Researcher: The target is a PF09148 domain protein from Lachnospiraceae: MNLKIINICTFGYDRFVDAEMEDKNKIIVHFTEYDEYIDNDKKSELKFVGSIIKGKIRIDLVTGSYVKNGELMFEQPHRHSSHIRATVEVKRIVDEFSLYAKTNICDEEILVEFESNVKYGINDRIYVVGSLEFDIISSIKE

The starting design is a 73-residue minibinder: MAQRLLRQPIESLRELSALVPGFRALEIFYDSDAREWVIRFRLPGDDAVQVVRRPTRDDAIAEVARLVERHLN

Modelled complex:
């Protein structure tokens, strides 16, 4: 997916991006920029307001979750933070720590990664609390 | 004696949860006003909620791991 950067907060290697999706809906994502350390509110030379970043979203760092019947939804209650609360629908189990889910964030199923073992079934509606992470598609190797 | 973590670097809360029975990560998020990552958790055998705040996620996780190790020793 393509995200247009509306706002970017930098601290060291961390980047918190208020972004606009193609459908004009807004999300806040986190990623690490290992090639650029920034202190003192300096602007990034690599990624800045108005630039487009391309990649995939996932929900990571899920510490709170439970079955919750209801409509698909998400909210990001903290200013300039990737923290996310969402109701999602389980579509594919990967292992005890991860699954793919249908969300109302985007049309693609997204990876959801848990910080403890979970036992959800396919088509369960679950509420998750985690971080909306962005995996940038680039030429940078591991 | 509880499990020792001294021989393995801990890089995630998932790793702690897998290695340390009774450890429970409750919440991890970035507080943009304080410019800190926040982790709320419980130590094995202790109902009290512990809180760690650090400027980076890796430092916050490392501190939680250190506190768990100290608790187990």
């Amino acid at each position: 997916m393509n995200l247009k950067i509306i706002n970017i907060c930098t601290f060291g290697y961390d980047r918190f991006v208020d972004a606009e999706m193609e459908d004009k809906n807004k999300i806040i994502v986190h990623f690490t920029e290992y090639d650029e350390y920034i202190d003192n509110d300096k602007k990034s030379e690599l990624k800045f307001v108005g630039s487009i970043i391309k990649g995939k979203i996932r929900i990571d760092l899920v510490t709170g979750s439970y079955v919750k019947n209801g409509e698909l939804m998400f909210e990001q209650p903290h200013r300039h933070s990737s923290h996310i609360r969402a109701t999602v629908e389980v579509k594919r189990i990967v292992d005890e720590f991860s699954l793919y889910a249908k969300t109302n964030i985007c049309d693609e199923e997204i990876l959801v990664e848990f910080e403890s073992n979970v036992k959800y079934g396919i088509n369960d509606r679950i509420y998750v609390v985690g971080s909306l992470e962005f995996d940038i598609i680039s030429s940078i190797k591991e | 004696m509880a499990q020792r973590l001294l021989r393995q670097p801990i890089e995630s809360l998932r790793e702690l949860s897998a290695l340390v029975p009774g450890f429970r990560a409750l919440e991890i998020f970035y507080d943009s006003d304080a410019r800190e990552w926040v982790i709320r958790f419980r130590l094995p055998g202790d109902d009290a909620v512990q809180v760690v705040r650090r400027p980076t996620r890796d430092d916050a996780i490392a501190e939680v791991a250190r506190l768990v190790e100290r608790h187990l020793n």

How does it sit on the target?

Modeller: Structures and outcomes here are computed rather than measured, with each mutation's effect inferred from the predicted interface. On the binder's first helix, L13, R14 and S17 gather around target E115. Along its first strand, L26 makes a backbone hydrogen bond to target T63, I28 rests on target L61, and Y30 meets target F16. The following loop reaches target R79, while binder W37, on the second strand, lies against target F16 and H30.

Researcher: Does S12Q/L13F make it a weaker binder?

Modeller: Yes, it is predicted to be weaker. Binder L13 lies against target E115 and makes a backbone hydrogen bond to it, while loop residue S12 only grazes it. The variant has no reliable pose. The bulkier phenylalanine may fit poorly, but either mutation could be responsible. The starting design remains the parent sequence, on which the next trial builds.

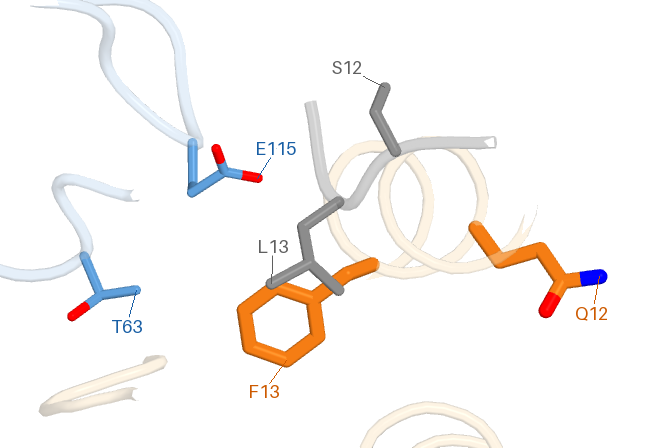
Binder S12Q/L13F near target T63 and E115, with old side chains gray, new ones orange and target residues blue. In every panel, a dashed line is a polar contact in that particular model; some don't hold up in repeat predictions, and the text doesn't count them.

Researcher: Is Y30F/R57K an upgrade?

Modeller: Yes, a predicted upgrade, and it becomes the parent sequence. Without the hydroxyl, binder F30 keeps its contact with target F16 and its backbone hydrogen bond to target S81, and also meets target F11. On the second helix, K57 still rests on target L61 but lacks arginine's salt bridge to target E133. A less polar ring plausibly suits this aromatic patch, though the mutations are not tested separately.

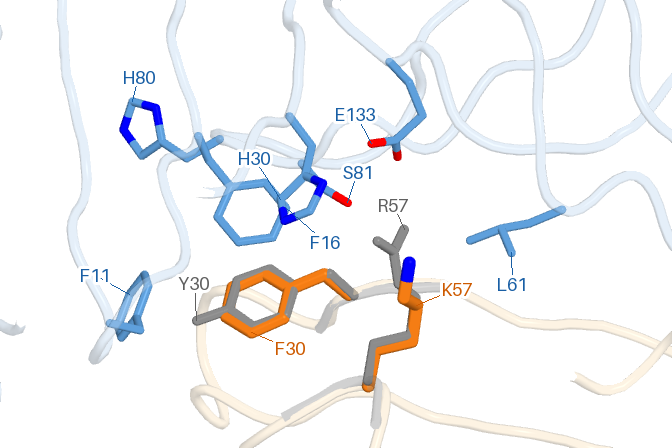
Binder Y30F/R57K with target F11, F16, L61, S81 and E133.

Researcher: Evaluate S12H/L13V: better binder, worse binder, or equivalent?

Modeller: Worse in the prediction, so the parent sequence stays. Binder H12 and V13 engage target E115 much as their predecessors do. Binder R14 even gains salt bridges to target D60 and E115, and I28 reaches target T63, so the contacts do not explain the decline.

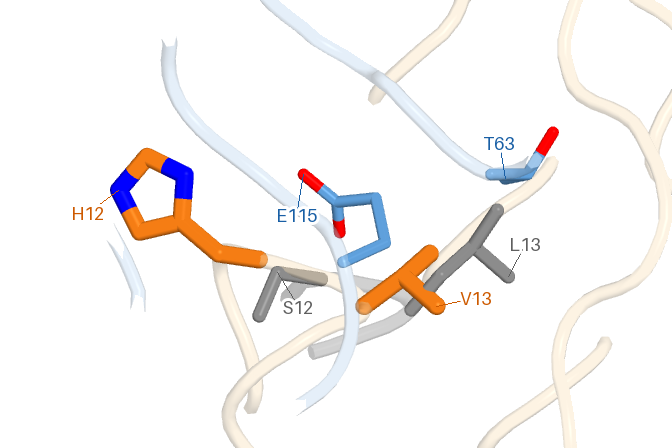
Binder S12H/L13V beside target T63 and E115.

Researcher: In the model, does L13V/A25V tighten or loosen the complex?

Modeller: It loosens the modelled complex greatly and is not kept. In the parent sequence, L13 touches target E115 and A25, on the first strand, touches target T63. With both valines, the binder cannot be placed with confidence. Valine branches close to the backbone, which could alter how helix and strand fit, but no new contacts are available to show a cause.

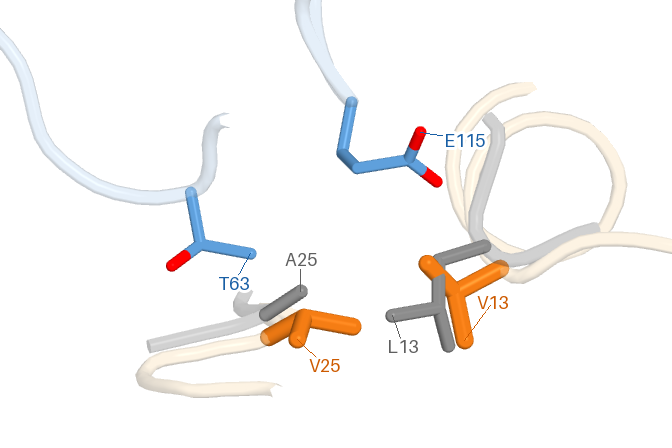
Binder L13V/A25V beside target T63 and E115.

Researcher: Might P9V/S32P weaken binding?

Modeller: Yes, predicted binding is weaker, and the pair is dropped. Binder loop position 9 has no lasting contact either way. Binder S32 hydrogen-bonds to the backbone of target R79 and leans on target H80, whereas P32 only brushes these and target F11. Binder D33 also loses its salt bridge to target R79, and F30 its backbone bond to target S81. Proline's rigidity may pull this loop out of position.

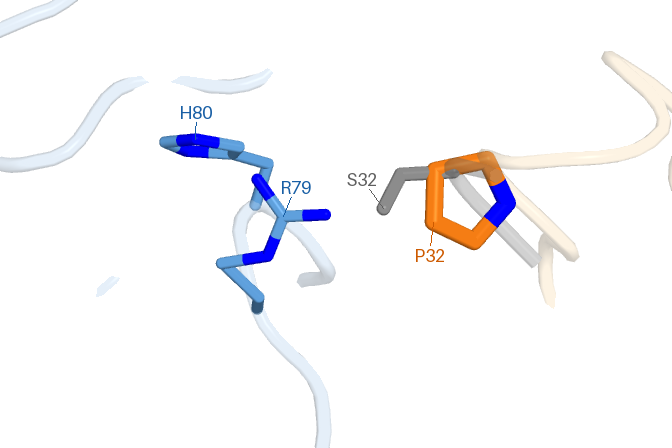
Binder S32P with target R79 and H80.

Researcher: Is R35L/K57I an upgrade?

Modeller: No, a large predicted downgrade, so neither is kept. On the second strand, L35 touches target F11 as R35 does in the parent sequence, but I57 nearly loses lysine's contact with target L61. New contacts from binder I28 to target T63 and from binder P55 to target F11 do not compensate. Removing two positive charges may be costly against an acidic target surface.

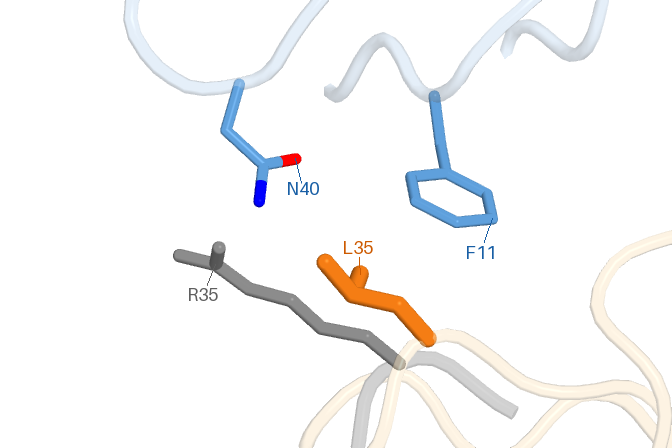
Binder R35L with target F11 and N40.

Researcher: How does L13R/R14K/I28F/D33A compare: better, worse, or equivalent?

Modeller: It is computed to be far worse and is discarded. In the parent sequence, L13 and R14 hold target E115, R14 also meets target F97 and the F114 backbone, I28 covers target L61, and D33 pairs with target R79. No dependable pose emerges, and with so much altered the blame cannot be assigned.

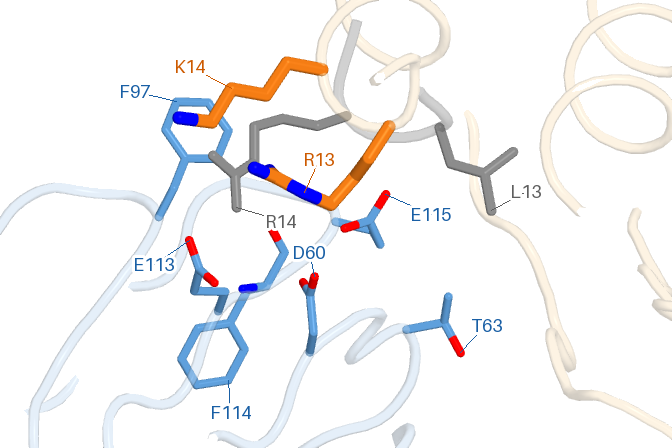
Binder L13R/R14K, laid onto the earlier design's pose, near target D60, F97, E113 and E115.

Researcher: Does R14E/I28F/F29Y/D33E tighten or loosen the complex?

Modeller: The modelled complex is much looser, with no settled arrangement, and the parent sequence stands. Reversing the charge at binder position 14 would put a carboxylate near target E113 and E115, so repulsion is a reasonable guess. However, the other mutations may disturb I28 against target L61, F29 against target H78 and H83, or D33 against target R79.

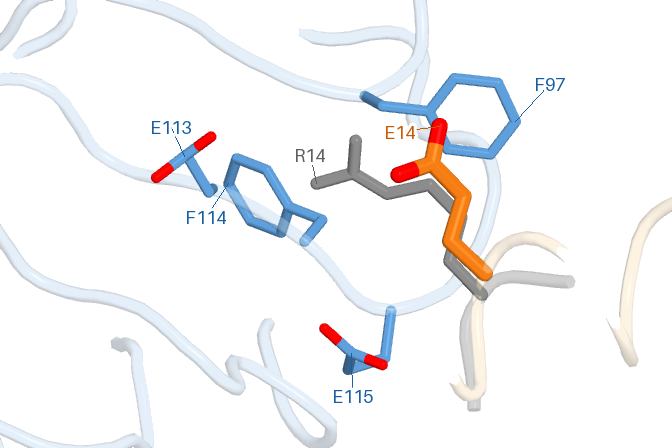
Binder R14E with target F97, E113, F114 and E115.

Researcher: Would M1Q/F30P make this a weaker binder?

Modeller: Yes, far weaker by prediction, and it is set aside. Binder M1 has no regular contact, while F30 sits on target F11 and F16. Proline removes that aromatic ring and the backbone NH, and fits strands poorly. That makes F30P the likelier cause, though the variant gives no trustworthy pose to inspect.

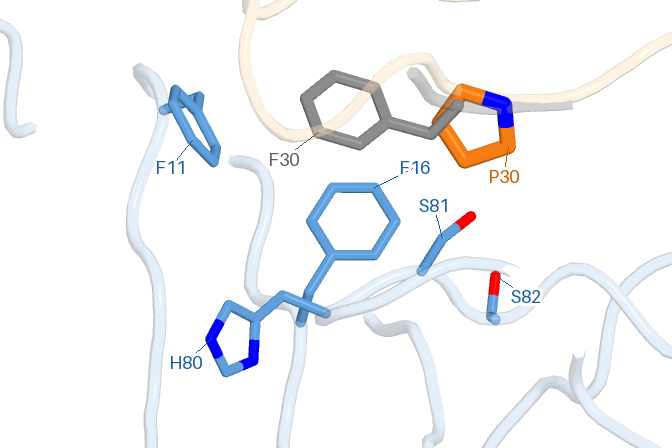
Binder F30P, laid onto the earlier design's pose, with target F11, F16 and S81.

Researcher: Is F30M/W37M an upgrade?

Modeller: No, a steep downgrade in the model, leaving the parent sequence unchanged. There, W37 hydrogen-bonds to target D14 and lies against target F16 and H30, while binder F30 covers target F11 and F16. The variant's placement is uncertain. Methionines are hydrophobic but flexible, and probably cannot replace the flat rings or tryptophan's hydrogen bond donor.

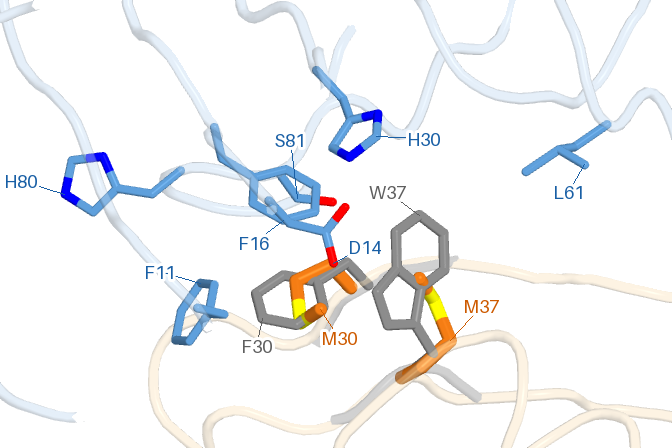
Binder F30M/W37M with target F11, D14, F16 and H30.

Researcher: Evaluate S12M/L26H/F29T/W37F: better, worse, or equivalent?

Modeller: Far worse as predicted, with no convincing pose, so it is dropped. Phenylalanine at binder position 37 cannot make tryptophan's hydrogen bond to target D14, and T29 offers less surface than F29 to target H78 and H83. Binder L26 bonds to target T63 through its backbone, so histidine might act indirectly by unsettling the strand. Binder S12 has little contact to lose. No single cause is isolated.

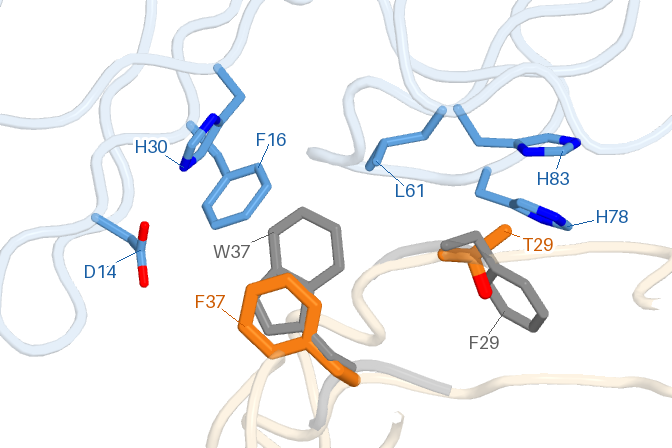
Binder F29T/W37F with target D14, F16, H30, H78 and H83.

Researcher: Does S12D/E15Q/L26E/W37V tighten or loosen the modelled complex?

Modeller: It loosens it severely in the model and is not carried forward. Binder S12 and E15 contribute little direct contact, but valine is much too small to reproduce W37 against target D14, F16 and H30. New acidic side chains near target E115 and on the strand bonded to target T63 may also hurt. Without a reliable pose, these remain inferences.

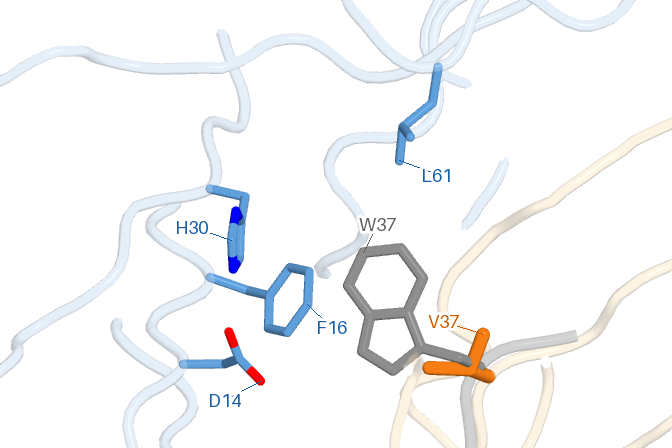
Binder W37V with target D14, F16, H30 and L61.

Researcher: Does E11R/L13V/E15Q/A25V make it a weaker binder?

Modeller: Not weaker; predicted to be far stronger, in fact, and it becomes the parent sequence. Binder V25 reaches target E115 as well as T63, while V13 still touches target E115 but loses the backbone bond. Binder R14 gains salt bridges to target D60 and E115 and settles against target E113. Elsewhere, binder F29 leaves target H83, and binder F30 and S32 lose their hydrogen bonds to target S81 and R79.

L13V/A25V alone does far worse on the same parent sequence, so E11R/E15Q makes the difference in this setting, although neither position steadily touches the target. Their shift toward positive charge may suit the target's acidic patch.

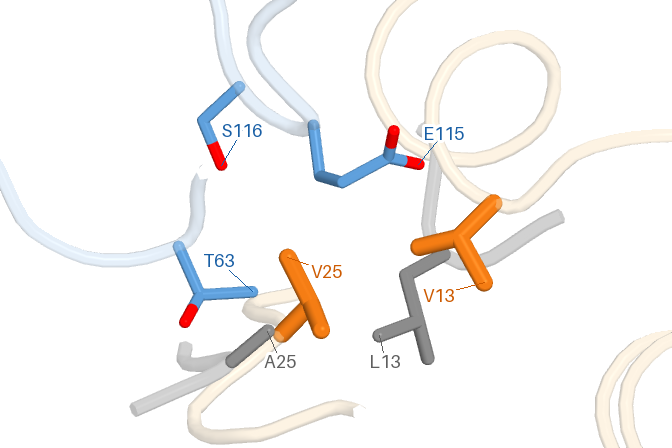
Binder L13V/A25V with target T63, E115 and S116.

Researcher: Is S12H/A62Q an upgrade?

Modeller: Yes, a computed upgrade, and both join the parent sequence. Binder H12 just grazes target E115, where S12 now has no steady contact, and position 62 on the second helix has none before or after. Binder V13 stops resting against target E115, and R14 loses its bond to the target F114 backbone. These contacts do not account for the gain.

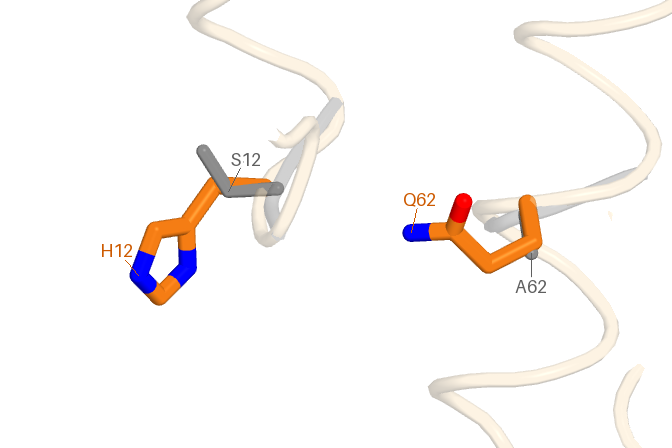
Binder S12H/A62Q, with no target residue close enough to be drawn.

Researcher: Is R14K/S17T better, worse, or equivalent?

Modeller: Far worse in the prediction, so the parent sequence holds. Binder R14 forms salt bridges with target D60, E113 and E115. K14 stays against target F97 and E115 but makes none of those bridges. Binder T17 keeps serine's hydrogen bond to the target E115 backbone and adds contact with target S116. The lysine is therefore the likelier cause: arginine's broad guanidinium group can span carboxylates in a way that a single amine may not.

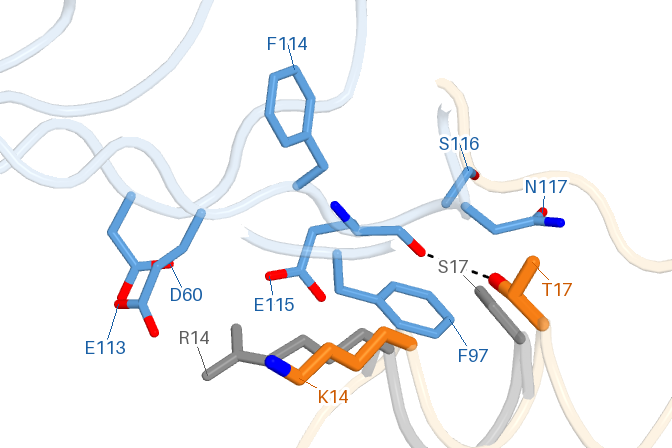
Binder R14K/S17T with target D60, F97, E113, E115 and S116.

Researcher: Does I28R/R35S tighten or loosen the complex?

Modeller: It loosens the predicted complex sharply and is rejected. Binder I28 now nestles against target L61, T63 and E115, and R35 lies on target F11. The variant finds no clear pose. A long, charged arginine probably fits the isoleucine's site poorly, while serine would offer target F11 little surface.

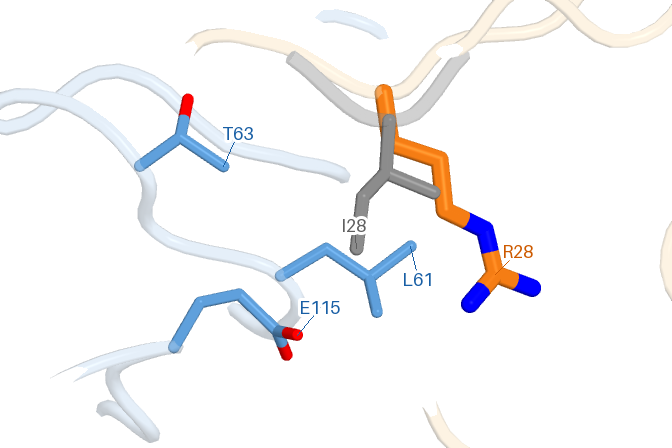
Binder I28R with target L61, T63 and E115.

Researcher: Might V13L/I39V weaken binding?

Modeller: Not weaker, just about equivalent in the model, and the parent sequence stays. Binder L13 only skims target E115, where V13 makes a backbone hydrogen bond in the current parent sequence. Position 39, on the second strand, has no steady contact either way. Binder S17 gains contact with target F97 while I28 loses target T63 and E115, changes that may roughly cancel.

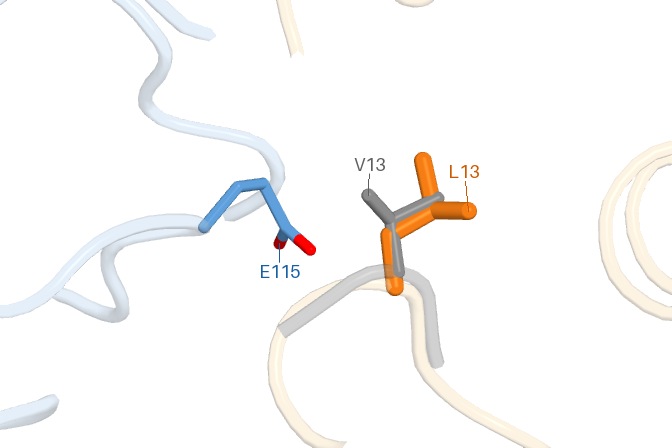
Binder V13L beside target E115.

Researcher: Is R14T/W37L an upgrade?

Modeller: No, a major predicted downgrade with no credible pose, and it is not kept. Threonine cannot make the salt bridges from binder R14 to target D60, E113 and E115. Leucine lacks the hydrogen bond donor that W37 offers target D14, and the broad ring it lays against target H30 and L61. Either loss could be enough.

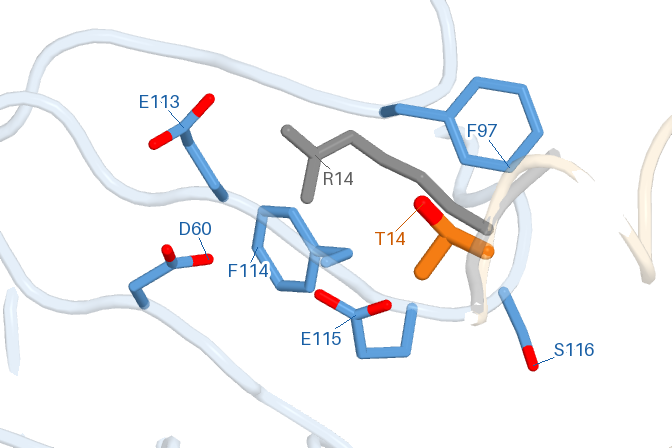
Binder R14T, laid onto the earlier design's pose, with target D60, F97, E113 and E115.

Researcher: Which design is best overall?

Modeller: The one carrying E11R/S12H/L13V/E15Q/A25V/Y30F/R57K/A62Q. It is predicted to bind far better than the start, with a confidently modelled interface. Its sequence is: MAQRLLRQPIRHVRQLSALVPGFRVLEIFFDSDAREWVIRFRLPGDDAVQVVRRPTKDDAIQEVARLVERHLN

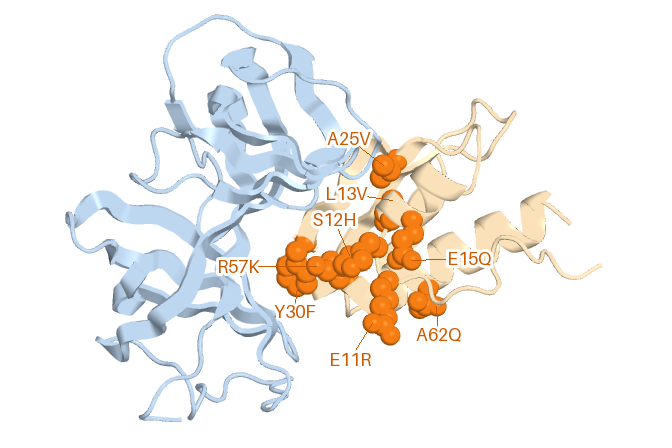
The whole final complex, with the target pale blue, the binder pale orange and side chains that differ from the start as orange spheres.

Researcher: What does this target want from a binder?

Modeller: The predictions favor arginine at binder position 14, bridging target D60, E113 and E115, with binder V13 and S17 hydrogen-bonding to that same E115. Along the first strand, they favor L26 with its backbone bond to target T63, and compact hydrophobic side chains at 25 and 28 against the target's L61, T63 and E115 surface. Phenylalanine at binder position 30 suits target F11 and F16, and tryptophan at 37 combines a hydrogen bond to target D14 with coverage of target H30 and L61. Binder R35 and K57 rest on target F11 and L61 while supplying positive charge.

Charge appears to matter beyond direct contacts too, since the valines at 13 and 25 succeed together only alongside E11R/E15Q. The predictions disfavor variants that replace binder R14, even with lysine, shrink W37, enlarge I28, put proline at 30 or 32, or remove the charges at 35 and 57. Because every trial combines mutations, these preferences for individual positions remain inferences.